# Side-chain changes in a minibinder against human C11orf68

The target was human UPF0696 protein C11orf68.

Target sequence: EDGFTAEHLAAEAMAADMDPWLVFDARTTPATELDAWLAKYPPSQVTRYGDPGSPNSEPVGWIAVYGQGYSPNSGDVQGLQAAWEALQTSGRPITPGTLRQLAITHHVLSGKWLMHLAPGFKLDHAWAGIARAVVEGQLQVAKVSPRAKEGGRQVICVYTDDFTDRLGVLEADSAIRAAGIKCLLTYKPDVYTYLGIYRANRWHLCPTLYESRFQLGGSARGSRVLDRANNVELT

Starting minibinder: TEDEVRKLFEKLIKMFERAMKRVEELLKKAEEAAKNGDTETAEKYLEEAKYLALKARLIIYILKLLAEETGNEEFKRMAEEAKRIIEEAEKRLKEVEEKVKEARS

Folding the sequences together gives this model.
């Protein structure tokens, strides 16, 4: 009866991270090949472990698109983790500001907008729109989970390179909405993931920094974005 | 329950071992590519190795959490050994990265 549900979900996510990925890398692949690749690997039909009749015979952890400007920058994760361990034994308070400062100090600044969709046309259409936005340069990097089981929701992750750059995060939200996406989005800085801080954590931290809700008849932005930490609308 | 925690711990250990094996494979491929003058391919292998190593560190964090919460000394010892293993792998990763950098110049 311990609350290790988050750890089980993290273990499943880590297993996917370590299996092979299907990648369209715009840094080395012409943009004209994207549509064929999307048709070959729709996320609703690519299976996690490879089934008869699926496009893949081997396990697939993630389906990903890297933009032409993508430059991997994980930062000083080792130093981040060491500082985190020291902080936990120091007796000092642990707050969202603490996590922000650790991320800045160690340059672990990436984060991601998340959306959850059921398998089918809606998921495949959303993914295709995101993938095109990445290749066209409006977004940097995205990935989508493959189909793990019938009826289970899949996740699209759209990365940004600096969660402290609020304008950059909001610009990514706008690019997602311009791709026709109307579902709820949540934003999570990667620092929380690297430190193993999930929703049910002992420090009562909230790893979701922003929520974005589509807004009809709306502004050029097309969404309302809420800062979860301060309960303040940003748009 | 303790059975559920033990299963999760064993799963995480196996995942960690698989990740470290893959990191070593990628480092060998990076060295081979660099030796052949293909620094672009070598850098791609290094990028993947760095990513897996970062995920392996998160596995270790969860192993330590499980050991702490259960008070299980066997789990604690295994988490400490995993930490030693990743530290050695990161040292080797840095060495390979320098070799690739030298091959580029």
């Amino acid at each position: 009866e311990d609350g290790f549900t988050a750890e089980h979900l993290a273990a499943e996510a880590m297993a996917a991270d370590m299996d092979p990925w299907l990648v369209f890398d715009a840094r080395t692949t012409p943009a004209t090949e994207l549509d064929a690749w999307l048709a070959k690997y729709p996320p609703s039909q690519v299976t996690r472990y490879g089934d008869p009749g699926s496009p893949n015979s081997e396990p697939v952890g993630w389906i990903a698109v890297y933009g032409q400007g993508y430059s991997p920058n994980s930062g000083d994760v080792q130093g981040l983790q060491a500082a985190w361990e020291a902080l936990q034994t120091s007796g000092r308070p642990i707050t969202p500001g603490t996590l922000r400062q650790l991320a800045i100090t160690h340059h672990v600044l990436s984060g991601k907008w998340l959306m959850h969709l059921a398998p089918g046309f809606k998921l495949d259409h959303a993914w295709a729109g995101i993938a095109r936005a990445v290749v066209e340069g409006q977004l940097q990097v995205a990935k989508v989970s493959p189909r793990a089981k019938e009826g289970g929701r899949q996740v699209i992750c759209v990365y940004t390179d600096d969660f402290t750059d609020r304008l950059g995060v909001l610009e990514a939200d706008s690019a997602i909405r311009a791709a026709g996406i109307k579902c709820l989005l949540t934003y999570k800085p990667d620092v929380y993931t690297y430190l193993g801080i999930y929703r049910a954590n002992r420090w009562h931290l909230c790893p979701t920094l922003y929520e974005s809700r589509f807004q009809l008849g709306g502004s050029a932005r097309g969404s309302r974005v809420l800062d979860r930490a301060n309960n303040v609308e940003l748009t | 329950t303790e059975d559920e925690v033990r299963k999760l711990f064993e799963k995480l250990i196996k995942m960690f071992e698989r990740a470290m094996k893959r990191v070593e494979e990628l480092l060998k491929k990076a060295e081979e590519a660099a030796k052949n003058g293909d620094t672009e391919t070598a850098e791609k292998y290094l990028e993947e190795a760095k990513y897996l190593a970062l995920k392996a560190r998160l596995i270790i964090y969860i192993l330590k959490l499980l050991a702490e919460e259960t008070g299980n000394e066997e789990f604690k010892r295994m988490a400490e050994e995993a930490k030693r293993i990743i530290e050695e792998a990161e040292k080797r990763l840095k060495e390979v990265e320098e070799k690739v950098k030298e091959a580029r110049s």

All structures, and all gains, losses and neutral effects described here, were computed rather than measured.

## Leu65 to Glu

Binder Leu65, which lay against target Glu7, was changed to Glu. The change was predicted to enhance binding, and the mutant became the parent, the best design so far. Glu65 formed a salt bridge with target Arg202, while binder Glu69 lost its own. An acid probably suited this charged patch better than a hydrophobic side chain.

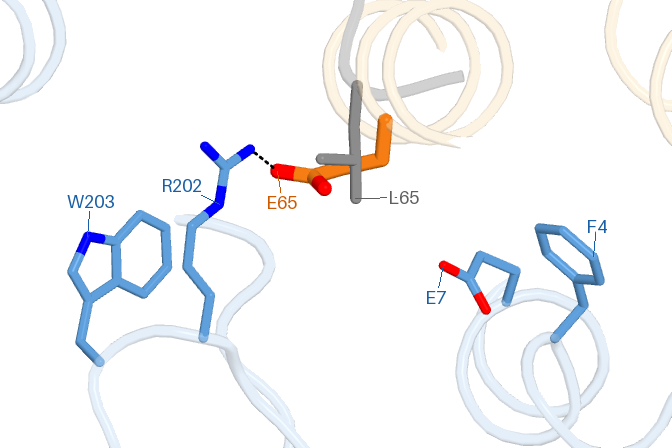
Leu65 to Glu (old side chain gray, new orange) with target Phe4, Glu7, Arg202 and Trp203 (blue). Throughout, dashed lines are the polar contacts of just the one model drawn; the description keeps to bonds found in a majority of the models.

## Glu4 to Asn and Val5 to Trp

Binder Glu4, without a lasting contact, became Asn, and Val5, against target Phe4, became Trp. This mutant was predicted to bind less strongly and was dropped. Both new residues met Phe4, but binder Ala19 and Ile59 left target Met18, suggesting a cost elsewhere in the interface.

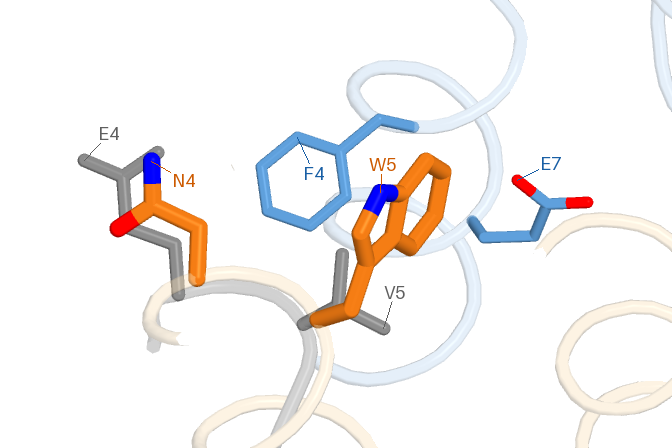
Glu4 to Asn and Val5 to Trp near target Phe4 and Glu7, with the old binder overlaid on the new pose.

## Lys11 to Tyr and Met15 to Leu

Binder Lys11, salt-bridged to target Glu12, became Tyr, and Met15, against target Met14 and Ala15, became Leu. The computed result was neutral, and the parent stayed. Both new residues reached target Ala11, and Leu15 also met Ala15 and Met18, perhaps offsetting the lost salt bridge.

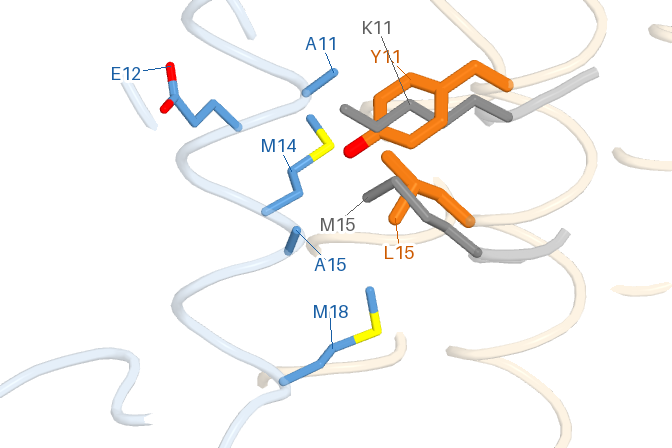
Lys11 to Tyr and Met15 to Leu near target Ala11, Glu12 and Met18.

## Tyr51 to Glu and Glu69 to Met

Binder Tyr51, hydrogen-bonded to the backbone of target Asp17, became Glu, and Glu69, near target Phe4 and Glu7, became Met. The mutant was modelled as a looser partner and discarded. Met69 kept Phe4, Glu51 hydrogen-bonded to target Ser74, and the binder shifted, possibly because an acid was unwelcome near Asp17.

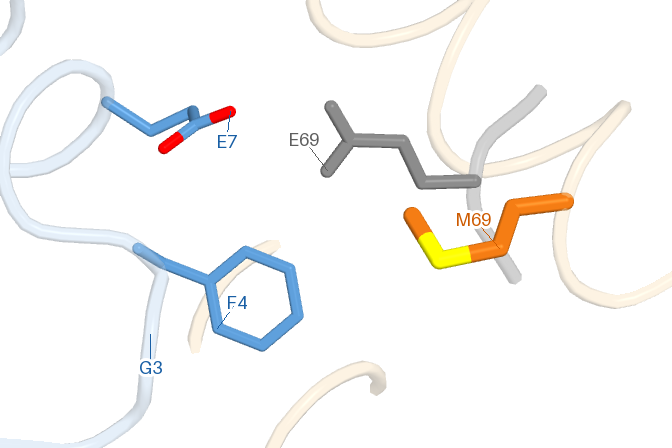
Glu69 to Met near target Phe4 and Glu7.

## Met15 to Leu and Tyr61 to Arg

Binder Met15, against target Met14 and Ala15, became Leu, and Tyr61, against target Gln81, Glu85 and Leu195, became Arg. The prediction was slightly enhanced binding, and both were kept. Leu15 touched target Ala11, Ala15 and Met18, and Arg61 hydrogen-bonded to the Leu195 backbone. Either could have helped.

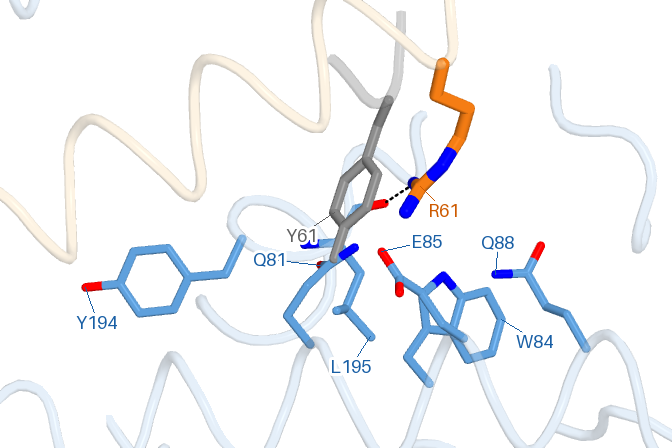
Tyr61 to Arg near target Gln81, Glu85 and Leu195.

## Tyr51 to Met and Arg61 to Tyr

Binder Tyr51, now against target Tyr194, became Met, and Arg61, hydrogen-bonded to target Leu195, reverted to Tyr. This mutant was expected to bind about as strongly and was not adopted. Met51 touched target Ser74 and Tyr194, while Tyr61 met target Trp84, Leu195 and Gly196, apparently an even trade.

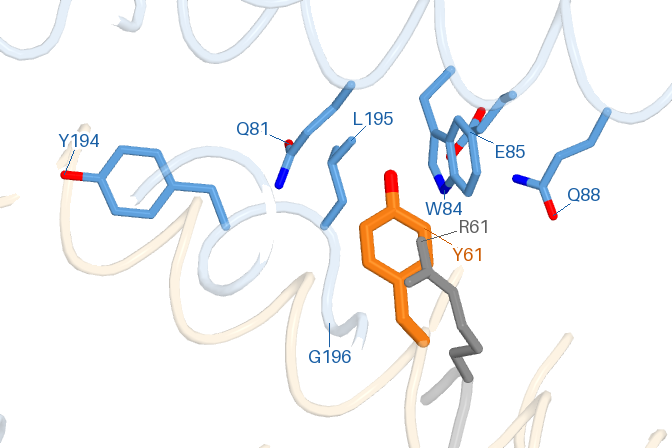
Arg61 to Tyr near target Trp84, Leu195 and Gly196.

## Tyr51 to Trp and Arg61 to Tyr

Binder Tyr51 and Arg61, contacting target Tyr194 and Leu195, became Trp and Tyr, respectively. The result was a slight computed improvement and a new parent. Trp51 rested on target Asp17, and Tyr61 hydrogen-bonded to target Glu85 and the Gln81 backbone. Only position 51 differed from the previous mutant, suggesting a small advantage of Trp over Met.

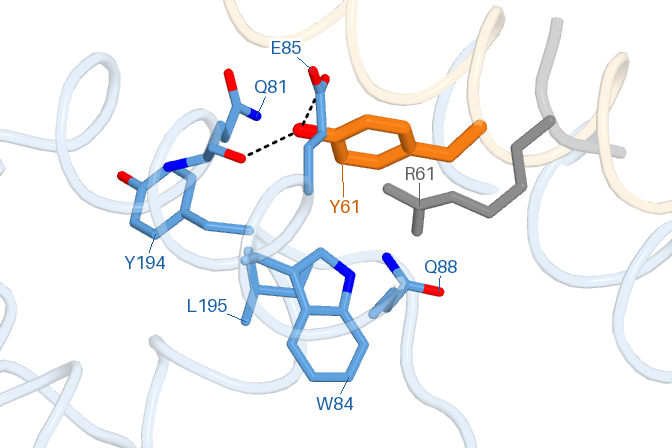
Arg61 to Tyr near target Gln81, Trp84 and Glu85.

## Glu65 to Gln and Leu66 to Phe

Binder Glu65, salt-bridged to target Arg202, became Gln, and Leu66, against target Phe4, became Phe. These changes made a looser predicted partner and were dropped. Phe66 touched target Phe4 and Glu7, but neutral Gln65 only grazed Arg202. The lost charge pair plausibly contributed.

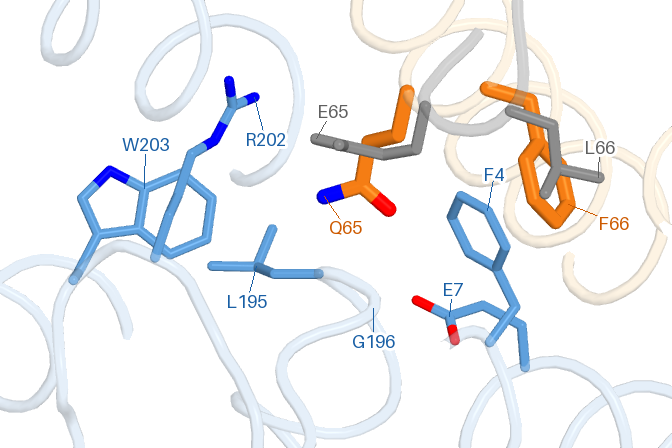
Glu65 to Gln and Leu66 to Phe near target Phe4, Glu7 and Arg202.

## Ala19 to Met and Trp51 to Tyr

Binder Ala19, just reaching target Met18, became Met, and Trp51, against target Asp17, became Tyr. Predicted binding was enhanced, and both were carried forward. Met19 lay against target Met14 and Met18, whereas Tyr51 made only glancing contacts. Added nonpolar packing may have helped, though neither change was tested alone.

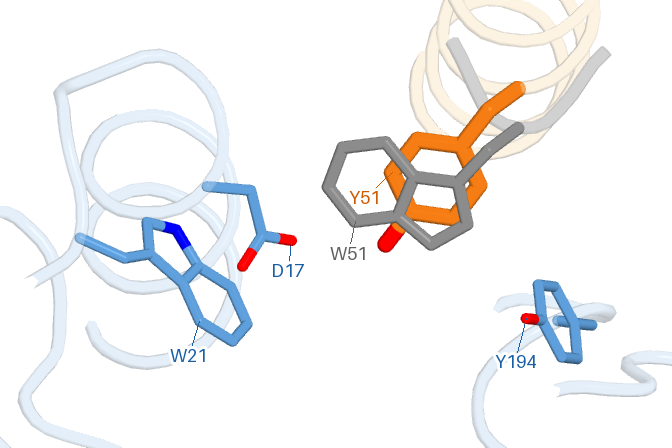
Trp51 to Tyr near target Asp17, Trp21 and Tyr194.

## Leu58 to Phe

Binder Leu58, against target Met14, became Phe. The mutant was predicted to bind far less strongly and was discarded. The ring reached target Ala10, Met14, Thr193, Leu195, Gly196 and Tyr198, but binder Tyr61 lost its hydrogen bonds to target Gln81 and Glu85. The extra bulk probably disturbed its neighbour's fit.

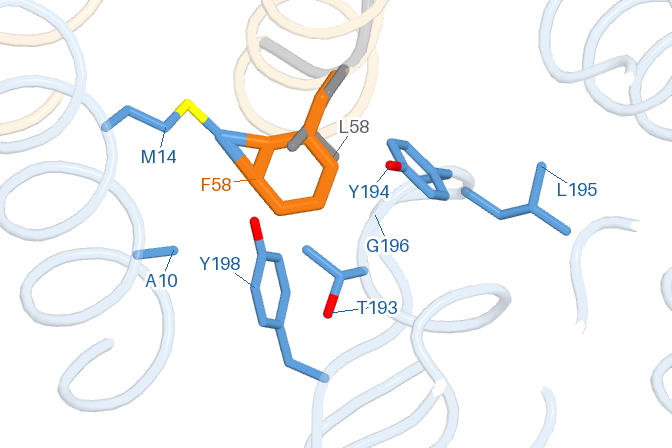
Leu58 to Phe near target Ala10, Met14 and Tyr198.

## Met19 to Ala and Leu54 to Trp

Binder Met19, against target Met14 and Met18, reverted to Ala, and Leu54, against target Val77 and Gln78, became Trp. This was a computed improvement and became the parent. Ala19 made little contact, while Trp54 covered target Ser74, Val77 and Tyr194 and kept a backbone hydrogen bond to target Gln81. That broader packing may have outweighed the lost methionine contacts.

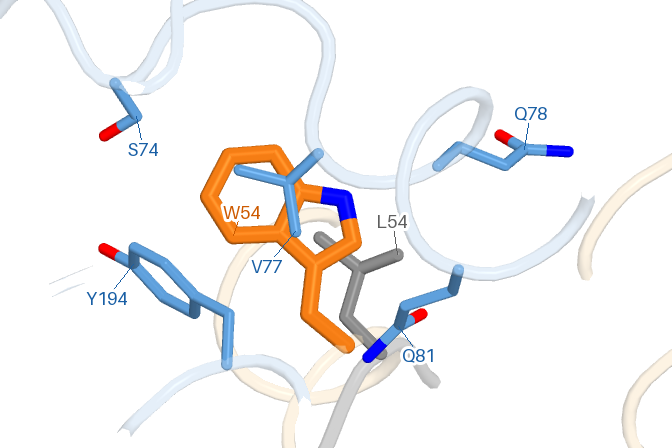
Leu54 to Trp near target Ser74, Val77 and Tyr194.

## Lys50 to Leu and Trp54 to Leu

Binder Lys50, without a lasting contact, and Trp54, against target Ser74, Val77 and Tyr194, both became Leu. The mutant was modelled as a much looser partner and dropped. Leu50 also found no stable contact, and Leu54 kept only Val77, pointing to position 54 as the likelier cause.

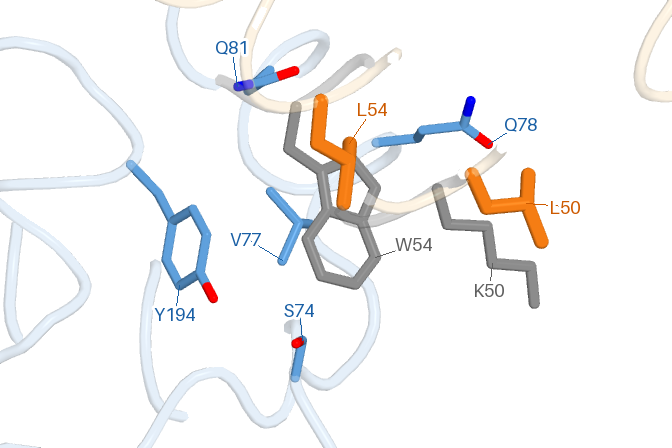
Lys50 to Leu and Trp54 to Leu with target Ser74, Val77 and Tyr194.

## Lys11 to Ala and Trp54 to Leu

Binder Lys11, now only grazing target His8 and Ala11, became Ala, and Trp54, on the target's Val77 patch, became Leu. Predicted binding fell sharply, and the parent stayed. The new alanine made no stable contact, and Leu54 touched target Val77, Gln81 and Tyr194. These local contacts did not explain so large a loss.

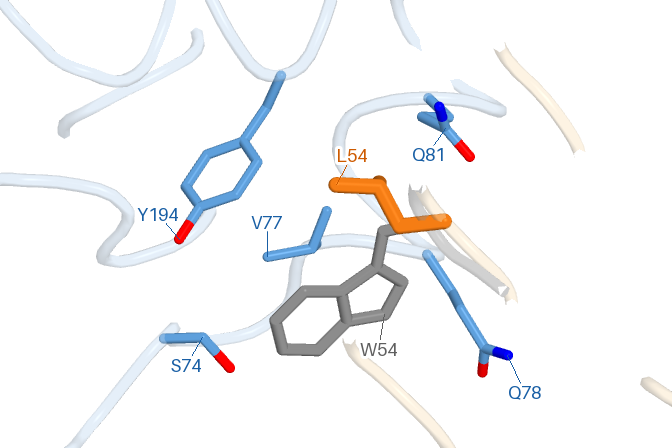
Trp54 to Leu near target Val77, Gln81 and Tyr194.

## Trp54 to Leu and Glu90 to Met

Binder Trp54, on the same patch, became Leu, and Glu90, against target Gln78, became Met. This mutant was expected to bind far less strongly and was not kept. Met90 retained Gln78, while Leu54 met target Val77 and Gln78 but missed Ser74 and Tyr194, which may have mattered.

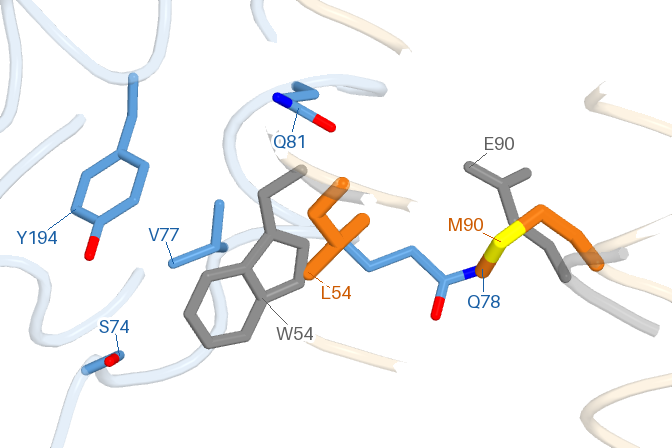
Trp54 to Leu and Glu90 to Met near target Val77 and Gln78.

## Trp54 to Leu and Tyr61 to Phe

Binder Trp54, on that patch, became Leu, and Tyr61, against target Trp84 and hydrogen-bonded to Glu85, became Phe. The result was a large computed setback, leaving the parent in place. Leu54 touched only target Val77, and Phe61 met target Gln81 and Glu85 without a hydroxyl to bond. The recurring losses implicated Trp54 to Leu, although it was never made alone.

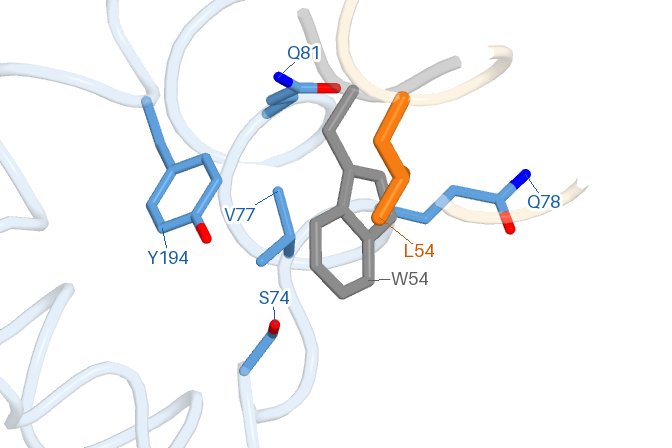
Trp54 to Leu near target Ser74, Val77 and Tyr194.

## Trp54 to Ile and Leu58 to Ile

Binder Trp54, on that patch, and Leu58, now against target Tyr194, Leu195 and Gly196, both became Ile. The mutant was a tighter predicted partner and was adopted. Ile54 touched target Val77, Gln78 and Tyr194, and Ile58 touched target Met14 and Tyr194. A large ring at 54 was thus dispensable, perhaps because the two β-branched side chains fitted well as a pair.

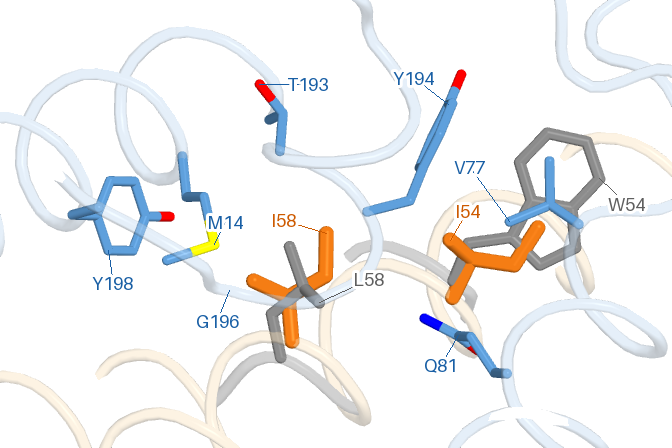
Trp54 to Ile and Leu58 to Ile near target Met14, Val77 and Tyr194.

## The resulting design and the target's preferences

This last mutant was the best overall and was predicted to bind far better than the start. Its net changes were Met15 to Leu, Leu54 to Ile, Leu58 to Ile and Leu65 to Glu.

Final minibinder: TEDEVRKLFEKLIKLFERAMKRVEELLKKAEEAAKNGDTETAEKYLEEAKYLAIKARIIIYILKELAEETGNEEFKRMAEEAKRIIEEAEKRLKEVEEKVKEARS

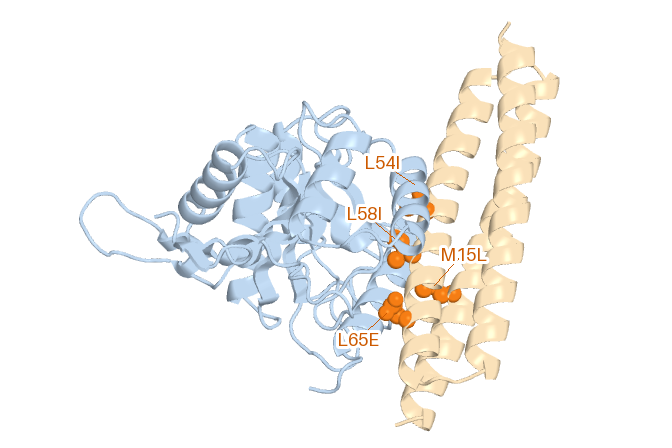
The final complex, with the target pale blue, the binder pale orange and side chains differing from the start as orange spheres.

The predictions favored an aliphatic face spanning two binder helices. Binder Val5, Leu8 and Leu66 covered target Phe4, while binder Leu15, Ala19, Leu52 and Ile59 covered the patch formed by target Met14 and Met18. Paired isoleucines at binder positions 54 and 58 suited the surface around target Val77 and Tyr194.

Around that face, they favored matched polar groups, most clearly an acid at binder position 65 opposite target Arg202. Binder Tyr61 supplied both packing and hydrogen bonds, although Arg there performed comparably. Binder Lys11, Arg18, Lys55 and Arg57 paired with target Glu12, Asp19, Asp17 and Glu85, respectively, though none was tested alone.

The predictions argued most strongly against Phe at binder position 58, despite its added contacts, and against returning Trp54 to Leu. Binder Trp5, Glu51 and Gln65 were also suspect, but each appeared only alongside another change.